Nanobody variants against an Actinomycetes carrier domain-containing protein

Target, the carrier domain-containing protein from Actinomycetes: MTTGSSGTTAAGPELTAAVEKIWRDVLQVAEGEDDATFFELNGESISANRLTSRIEAEFGVRIEVGDLFEEDPDAAGLARMVADRLGDPSRV

Starting nanobody binder, numbered sequentially rather than by an antibody scheme: QLQLVESGGGLVQAGGSMRLSCAASRNTYNSLVGWHRQAPGKQRELVAKILLDFIVYADSVKGRFTISRDNTKNTVYLQMNSLKVEDTAVYYCAAWDSETRRWYWGQGTQVTVSS

Modelled complex:
């Protein structure tokens, strides 16, 4: 019996939209240009810190800057990262 | 400052159902809200949490419990079905407050499931 499906905590449309709003605001992207990745949008340490700080303030979820650089997500990818952290049962 | 008040607990027979309510002093739709429980002699554990449309359940309650909310009443609910004696605990509501960057907890409501 496989047990890997218990982690199917994909971000729903509303959580995704909330994260994408932070993404667009911080990286100053037009709506509809969310397919570009962090580095494609010229992301760097200042914008990474702004992005992760906004996420922590809004959701109480810590995303490390290093993880952001390693993953190089687009907006939807960042939403998935947030959902993964929220789905961790060891947190409040 | 965010205030949370749980209600709806009581005594119920195994196999029964119960709905808990968590009334908040302001709208919590954009806030992470969770139900936790603590049985005597055990550590507090997550039961379910909700943020916007994102919902997570502990494995022990999946398929039996449902978290939901009514934003017009600033209330988050926990519908508990097919209750087991092992579900006996004090149930707590907790919510993240982005303004103060702190977790706030209610005082808890007792749920007792008798066999």
């Amino acid at each position: 019996m496989t047990t890997g499906s218990s982690g199917t905590t994909a971000a729903g449309p509303e959580l995704t939209a909330a994260v994408e709003k932070i993404w667009r605001d911080v990286l100053q992207v037009a709506e509809g240009e969310d397919d570009a990745t962090f580095f494609e949008l010229n992301g760097e340490s200042i914008s990474a810190n702004r992005l992760t700080s906004r996420i922590e303030a809004e959701f109480g979820v810590r995303i490390e800057v290093g993880d952001l650089f390693e993953e190089d997500p687009d907006a939807a990818g960042l939403a998935r990262m947030v959902a993964d952290r929220l789905g961790d049962p060891s947190r409040v | 400052q965010l205030q949370l008040v749980e209600s709806g607990g009581g005594l119920v027979q195994a196999g029964g159902s119960m709905r808990l309510s968590c009334a908040a002093s302001r709208n919590t739709y954009n806030s992470l809200v969770g139900w936790h429980r603590q049985a005597p002699g055990k550590q507090r554990e997550l039961v379910a949490k909700i943020l916007l449309d994102f919902i997570v359940y502990a494995d022990s309650v999946k398929g039996r419990f449902t978290i939901s909310r009514d934003n017009t009443k600033n209330t988050v609910y926990l519908q508990m079905n097919s209750l087991k004696v092992e579900d006996t605990a004090v149930y707590y509501c907790a919510a993240w407050d982005s303004e103060t960057r702190r977790w706030y907890w209610g005082q808890g409501t007792q749920v007792t499931v008798s066999s």

All structures and outcomes here are computed predictions, plausible but untested by experiment.

1. What does V to Y at position 56, in the binder's CDR2, do to the starting design? Result: Predicted affinity is higher. Like valine, tyrosine lies against target loop residue G87. The partner is unchanged, but a flat ring may cover the exposed glycine backbone more fully. This variant becomes the working design.

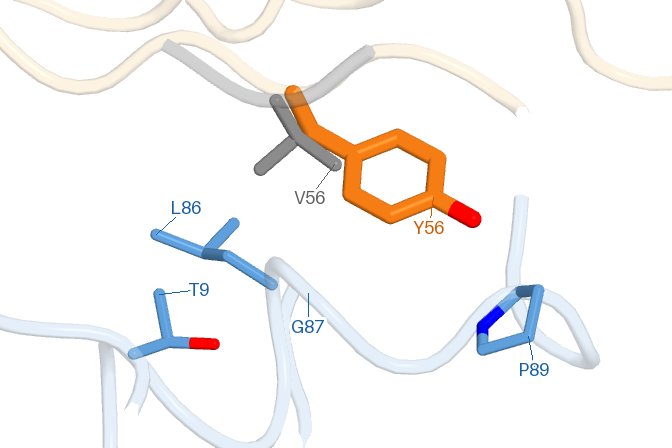
V to Y at position 56, with the old side chain gray, the new one orange, and target L86, G87 and P89 blue. The close-ups each come from a single predicted structure, whose polar contacts are dashed; the text counts only contacts that most of the models share.

2. How does S to I at position 98, in CDR3, fare? Result: The variant underperforms in silico and is set aside. Either side chain touches target E58, but binder D53 loses its hydrogen bond to the target E14 backbone. A small polar residue may suit the charged E58 better than a branched hydrophobic one.

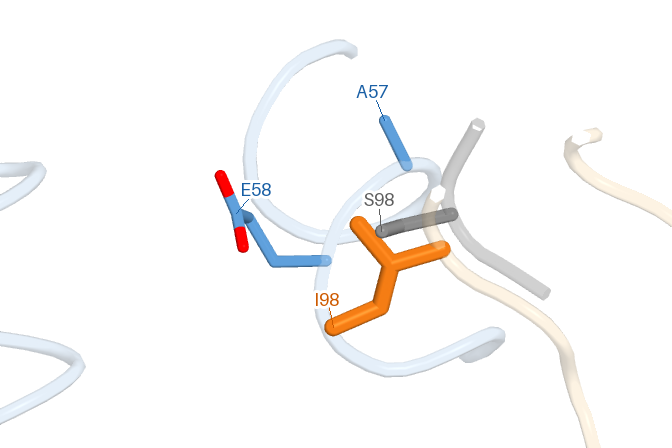
S to I at position 98, beside target A57 and E58.

3. What follows from W to N at position 96, in CDR3? Result: This is a far poorer predicted binder, so W96 stays. Tryptophan rests against target A57, F59 and G60 and hydrogen-bonds to the A57 backbone. Asparagine makes no lasting contact, probably because it is too short to cover this helix end.

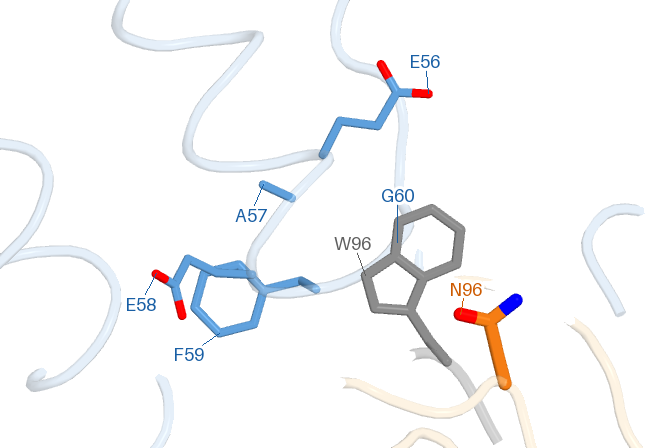
W to N at position 96, with target residues E56 through G60.

4. What happens with L to A at position 32 in CDR1, plus F to Y at position 54 and I to T at position 55 in CDR2? Result: The variant outperforms the working design in silico and replaces it. Binder position 32 trades contact with target L86 for a backbone-to-backbone hydrogen bond with target F59, and binder S31 bonds to the target E58 backbone, perhaps because alanine lets CDR1 approach. Binder Y54 keeps target L15, A83 and L86 and exchanges T9 for A11, while position 55 stays off the interface. No edit can be credited alone.

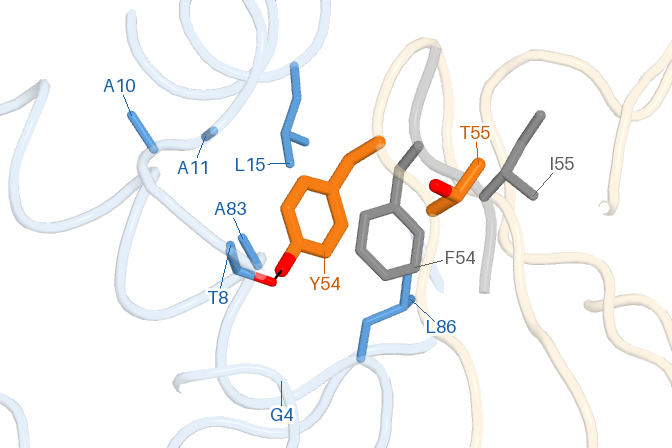
F to Y at position 54 and I to T at position 55, with target A11, L15, A83 and L86.

5. How do Y to H at position 29, K to Y at position 49 and W to L at position 96, one in each CDR, act together? Result: Predicted affinity is far lower, and none is kept. The variant has no reliable placement. Previously, binder Y29 hydrogen-bonded to target E14, binder K49 to the target backbone at L86 and V92, and binder W96 to that at E56 and A57. Losing tryptophan may be explanation enough, given variant 3.

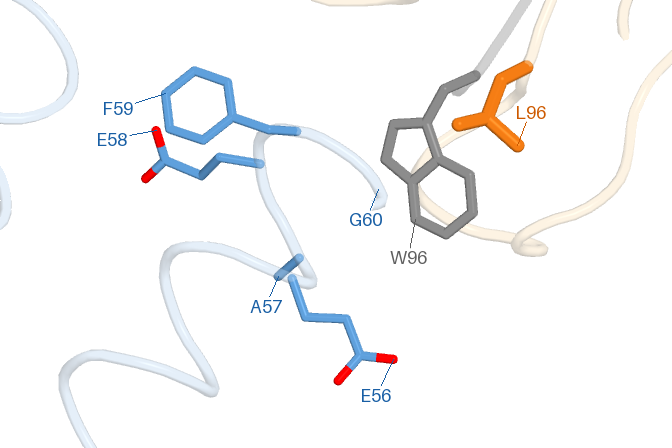
W to L at position 96, with target residues E56 through G60.

6. What is the effect of Y to F at position 29 with L to F at position 52, in CDR2? Result: The pair gives a better predicted binder, which becomes the working design. Lacking the hydroxyl, binder F29 gives up the hydrogen bond to target E14. Binder F52 retains target E14 and L15 and also reaches A18 and F59. The ring may bridge these helical surfaces, although the edits are not tested separately.

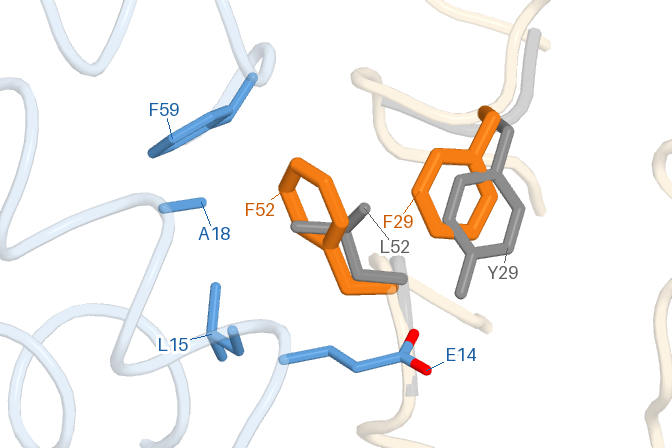
L to F at position 52 and Y to F at position 29, with target E14, L15, A18 and F59.

7. Where does T to I at position 55 leave the design? Result: Predicted affinity is about the same, and T55 remains. Neither residue holds a target contact, though binder Y54 gains target T9. This reversal suggests that position 55 contributes little to variant 4.

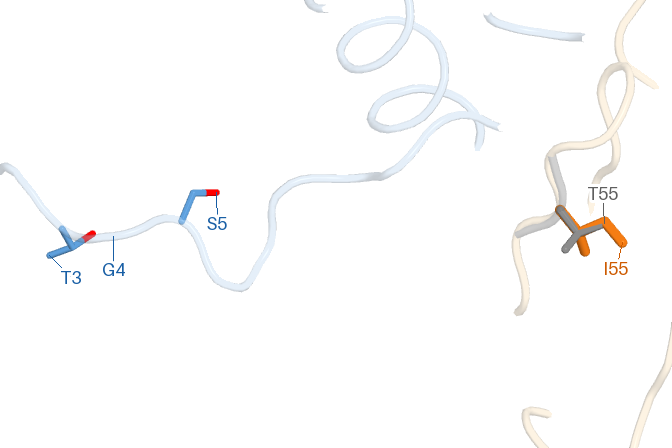
T to I at position 55, with target T3, G4 and S5.

8. What comes of L to V at position 51 and Y to A at position 56, both in CDR2? Result: The variant underperforms heavily in silico and is dropped. Binder V51 keeps target L15 and L86 but misses F59, and binder A56 no longer reaches target G87. The nanobody shifts, losing its CDR1 hydrogen bonds to target E58 and F59. New bonds to the target backbone at A83, D84 and G87 apparently cannot compensate.

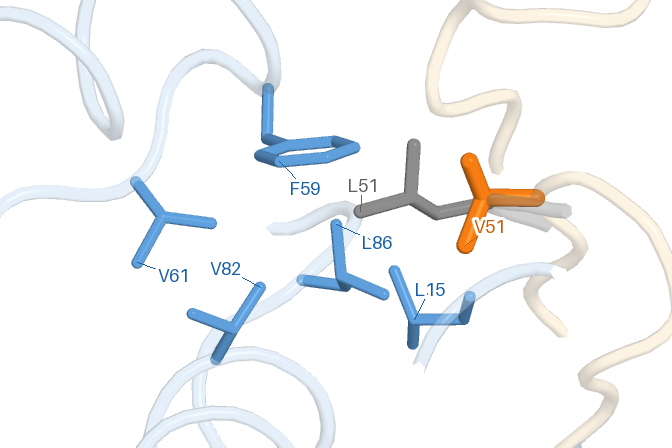
L to V at position 51, among target L15, F59 and L86.

9. How does the binder respond to F to V at position 52, D to Y at position 53 and Y to N at position 56? Result: It is a much poorer predicted binder, so the working design stands. No dependable binding arrangement emerges. Despite the nearby negative charge of target E14, binder D53 had hydrogen-bonded to the target backbone at E14 and L15. Aspartate suits such a helix start, but its removal cannot be separated from the other edits.

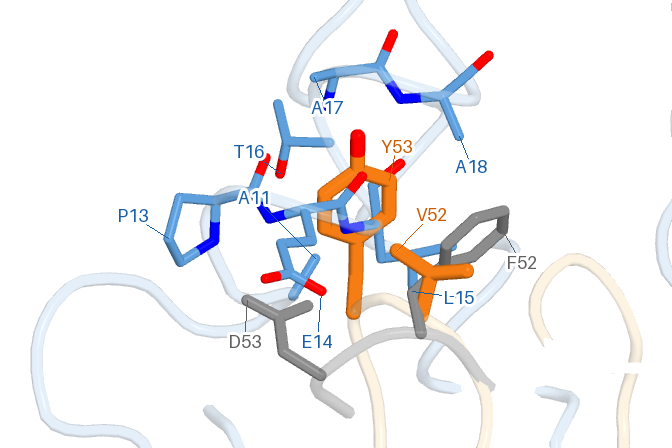
D to Y at position 53 and F to V at position 52, overlaid on the earlier pose near target P13, E14 and L15.

10. What does T to N at position 55 do? Result: The variant performs about equally in silico and is not adopted. Both polar side chains lack a steady target partner, which probably explains the tie.

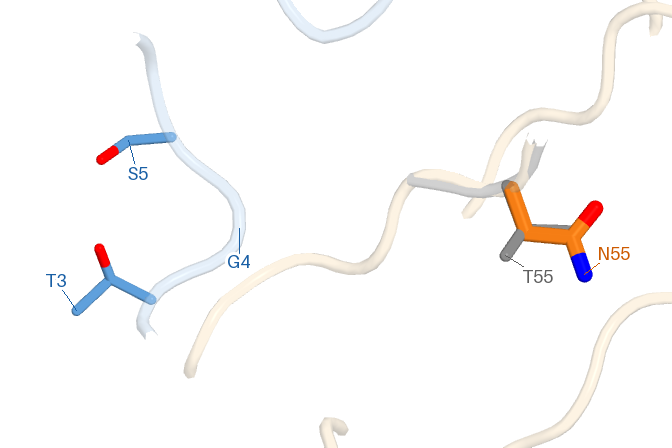
T to N at position 55, with target T3, G4 and S5.

11. How do L to F at position 51 and F to V at position 52 fare together? Result: Predicted affinity is much lower, and both are discarded. The modelled complex is too uncertain to show new contacts. Phenylalanine may crowd the space leucine filled among target L15, F59 and L86, while valine may fall short of target A18 and F59.

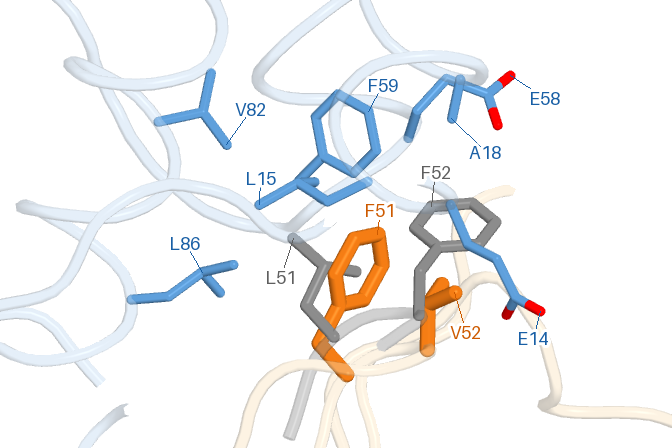
L to F at position 51 and F to V at position 52, with target L15, A18, F59 and L86.

12. What happens with L to T at position 51? Result: A far poorer predicted binder emerges, so L51 stays. Threonine touches target F59 and L86 but loses L15, and the backbone bond between binder A32 and target F59 disappears. A shorter, polar side chain probably fills this hydrophobic patch badly.

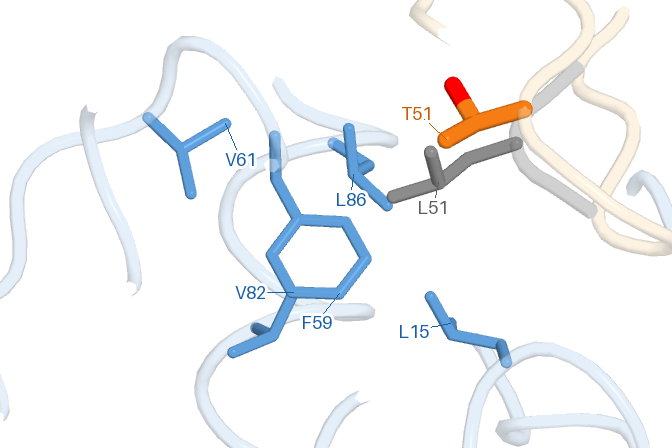
L to T at position 51, among target L15, F59 and L86.

13. What follows from T to Y at position 55, with R to F at position 101 and W to L at position 103 in CDR3? Result: The variant underperforms in silico and is not kept. Binder Y55 only grazes target T2 and T3, and binder F101 preserves the contact with target A57. Where binder W103 lay against target G60 and V92, leucine merely brushes S90 through V92. Binder H36 and K49 also lose target V92, suggesting a looser hold on the target's tail.

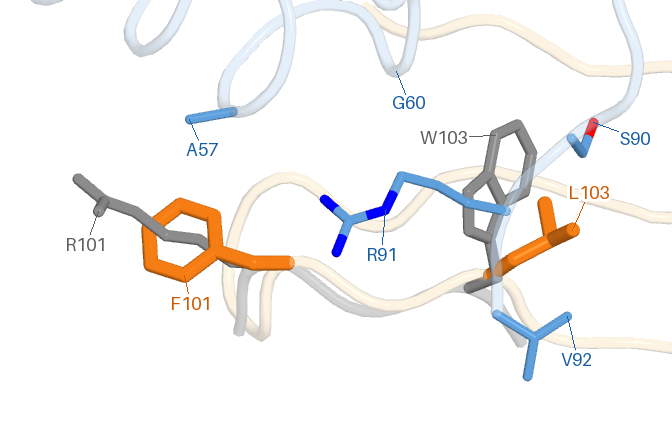
W to L at position 103 and R to F at position 101, with target A57, G60 and V92.

14. What is the effect of S to M at position 31, L to M at position 51 and W to T at position 103? Result: Predicted affinity is far lower, leaving the working design unchanged. The nanobody cannot be placed with confidence. The original residues supplied, respectively, a bond to the target E58 backbone, a fit among target L15, F59 and L86, and cover for target G60 and V92. Disturbing any of these could contribute.

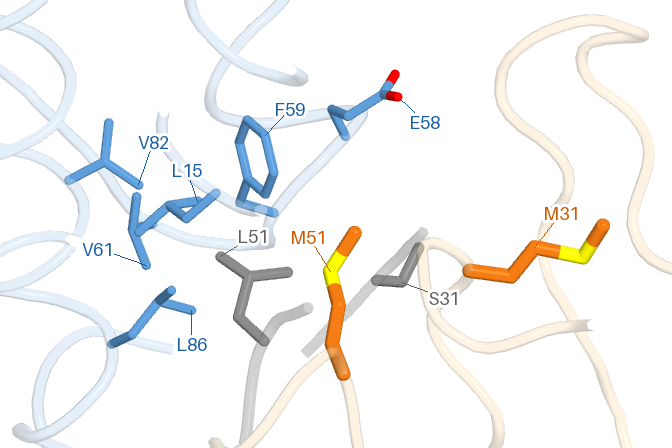
L to M at position 51 and S to M at position 31, with target L15, E58, F59 and L86.

15. What comes of F to L at position 52, T to A at position 55 and, in CDR3, E to A at position 99? Result: This is a comparable predicted binder, and the working design stays. Binder L52 keeps target E14 and L15 but loses A18 and F59. Binder A55 meets target M1 and forms a backbone bond with target T2, while position 99 remains out of contact. Either leucine is adequate or the new contacts with the target's N-terminus offset a loss.

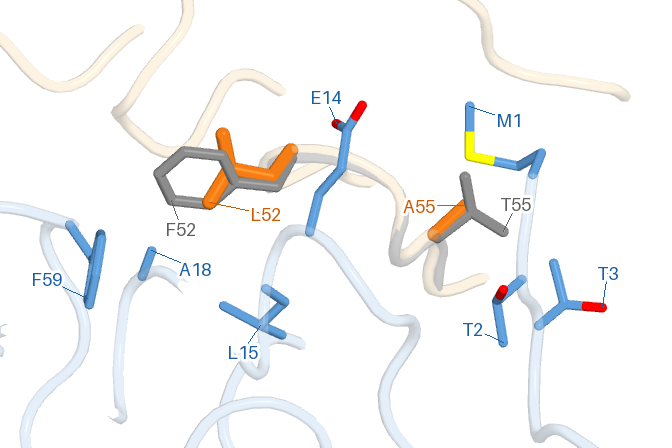
F to L at position 52 and T to A at position 55, with target M1, T2, L15 and F59.

16. How does F to D at position 52 fare? Result: It underperforms severely in silico, and F52 is retained. No trustworthy pose remains. Aspartate removes the ring that met target L15, A18 and F59 and would put a negative charge beside target E14, so lost hydrophobic contact and repulsion are both plausible causes.

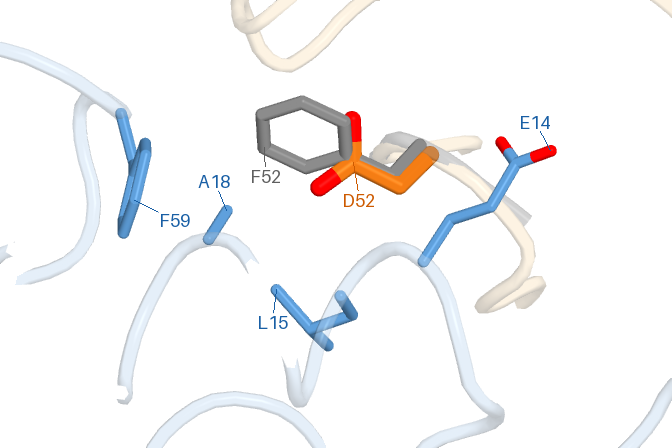
F to D at position 52, overlaid on the earlier pose with target E14, L15, A18 and F59.

17. What do A to D at position 32, Y to F at position 54 and R to G at position 101 do together? Result: Predicted affinity is much lower, and none is carried forward. Binder D32 touches target L86 and forms a salt bridge with target R91, but the CDR1 bonds to the target backbone at E58 and F59 vanish. Binder F54 still meets target L15, A83 and L86, whereas binder G101 loses target A57. The salt bridge seems insufficient to repay these losses.

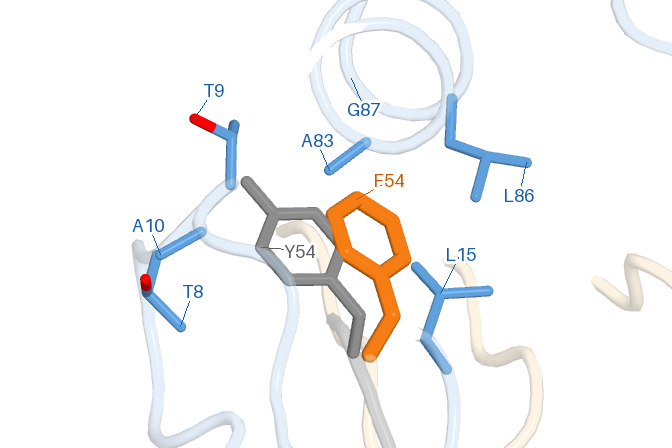
Y to F at position 54, with target T9, L15, A83 and L86.

18. How do I to W at position 50 and Y to L at position 56, both in CDR2, affect the design? Result: They make a poorer predicted binder and are set aside. Position 50 only skims target L86 with either residue, while binder L56 contacts target L86 instead of G87. Losing the ring over G87 may be the cost, consistent with variant 1, though the bulky tryptophan could also matter.

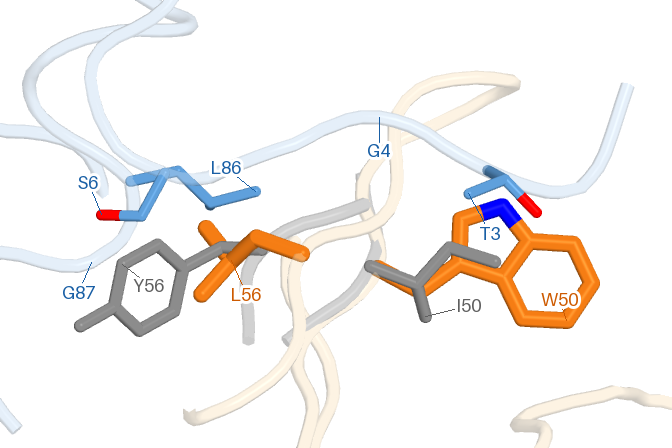
Y to L at position 56 and I to W at position 50, with target L86 and G87.

19. What happens with A to L at position 32, L to T at position 51 and F to I at position 52? Result: The variant underperforms by a wide margin in silico and is dropped. Its position on the target is unresolved. All three original residues contacted target F59, and threonine at position 51 is already very costly alone in variant 12, so the roles of the other edits are unclear.

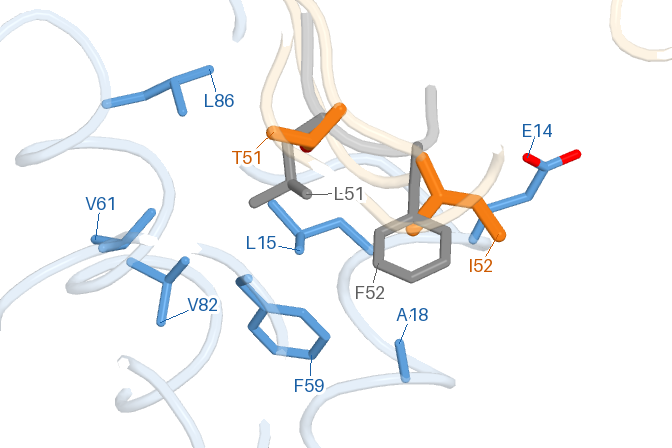
L to T at position 51 and F to I at position 52, overlaid on the earlier pose with target L15, F59 and L86.

The best design overall is variant 6, a far better predicted binder than the start. It carries F29, A32, F52, Y54, T55 and Y56.

Final sequence: QLQLVESGGGLVQAGGSMRLSCAASRNTFNSAVGWHRQAPGKQRELVAKILFDYTYYADSVKGRFTISRDNTKNTVYLQMNSLKVEDTAVYYCAAWDSETRRWYWGQGTQVTVSS

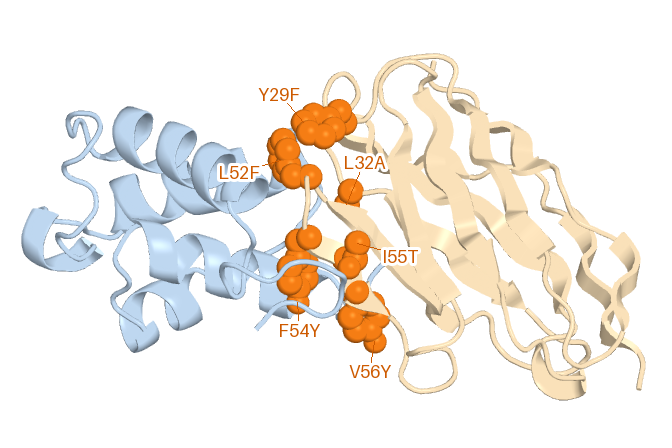
The final complex, with the target pale blue, the binder pale orange and side chains that differ from the start as orange spheres.

The predictions favor a binder whose CDR2 covers the hydrophobic target surface formed by L15, F59 and L86. That means leucine at binder position 51, a sizeable hydrophobic residue such as phenylalanine or perhaps leucine at 52, and tyrosine at 56 over target G87. Binder Y54 extends this cover, although only aromatic residues are tried there. In CDR3, tryptophan is strongly favored at 96, against target residues E56 through G60, and serine is preferred to isoleucine at 98.

Combined edits give less direct support for small binder residues at 31 and 32 that bond to the target backbone, for binder K49 and D53 as further backbone partners, and for binder W103 against target V92. Binder position 55 tolerates threonine, isoleucine or asparagine. The predictions argue against a short polar residue at binder position 51 or 96, a negative charge at 52, and combinations that sacrifice the CDR1 hydrogen bonds, even when new polar contacts appear elsewhere.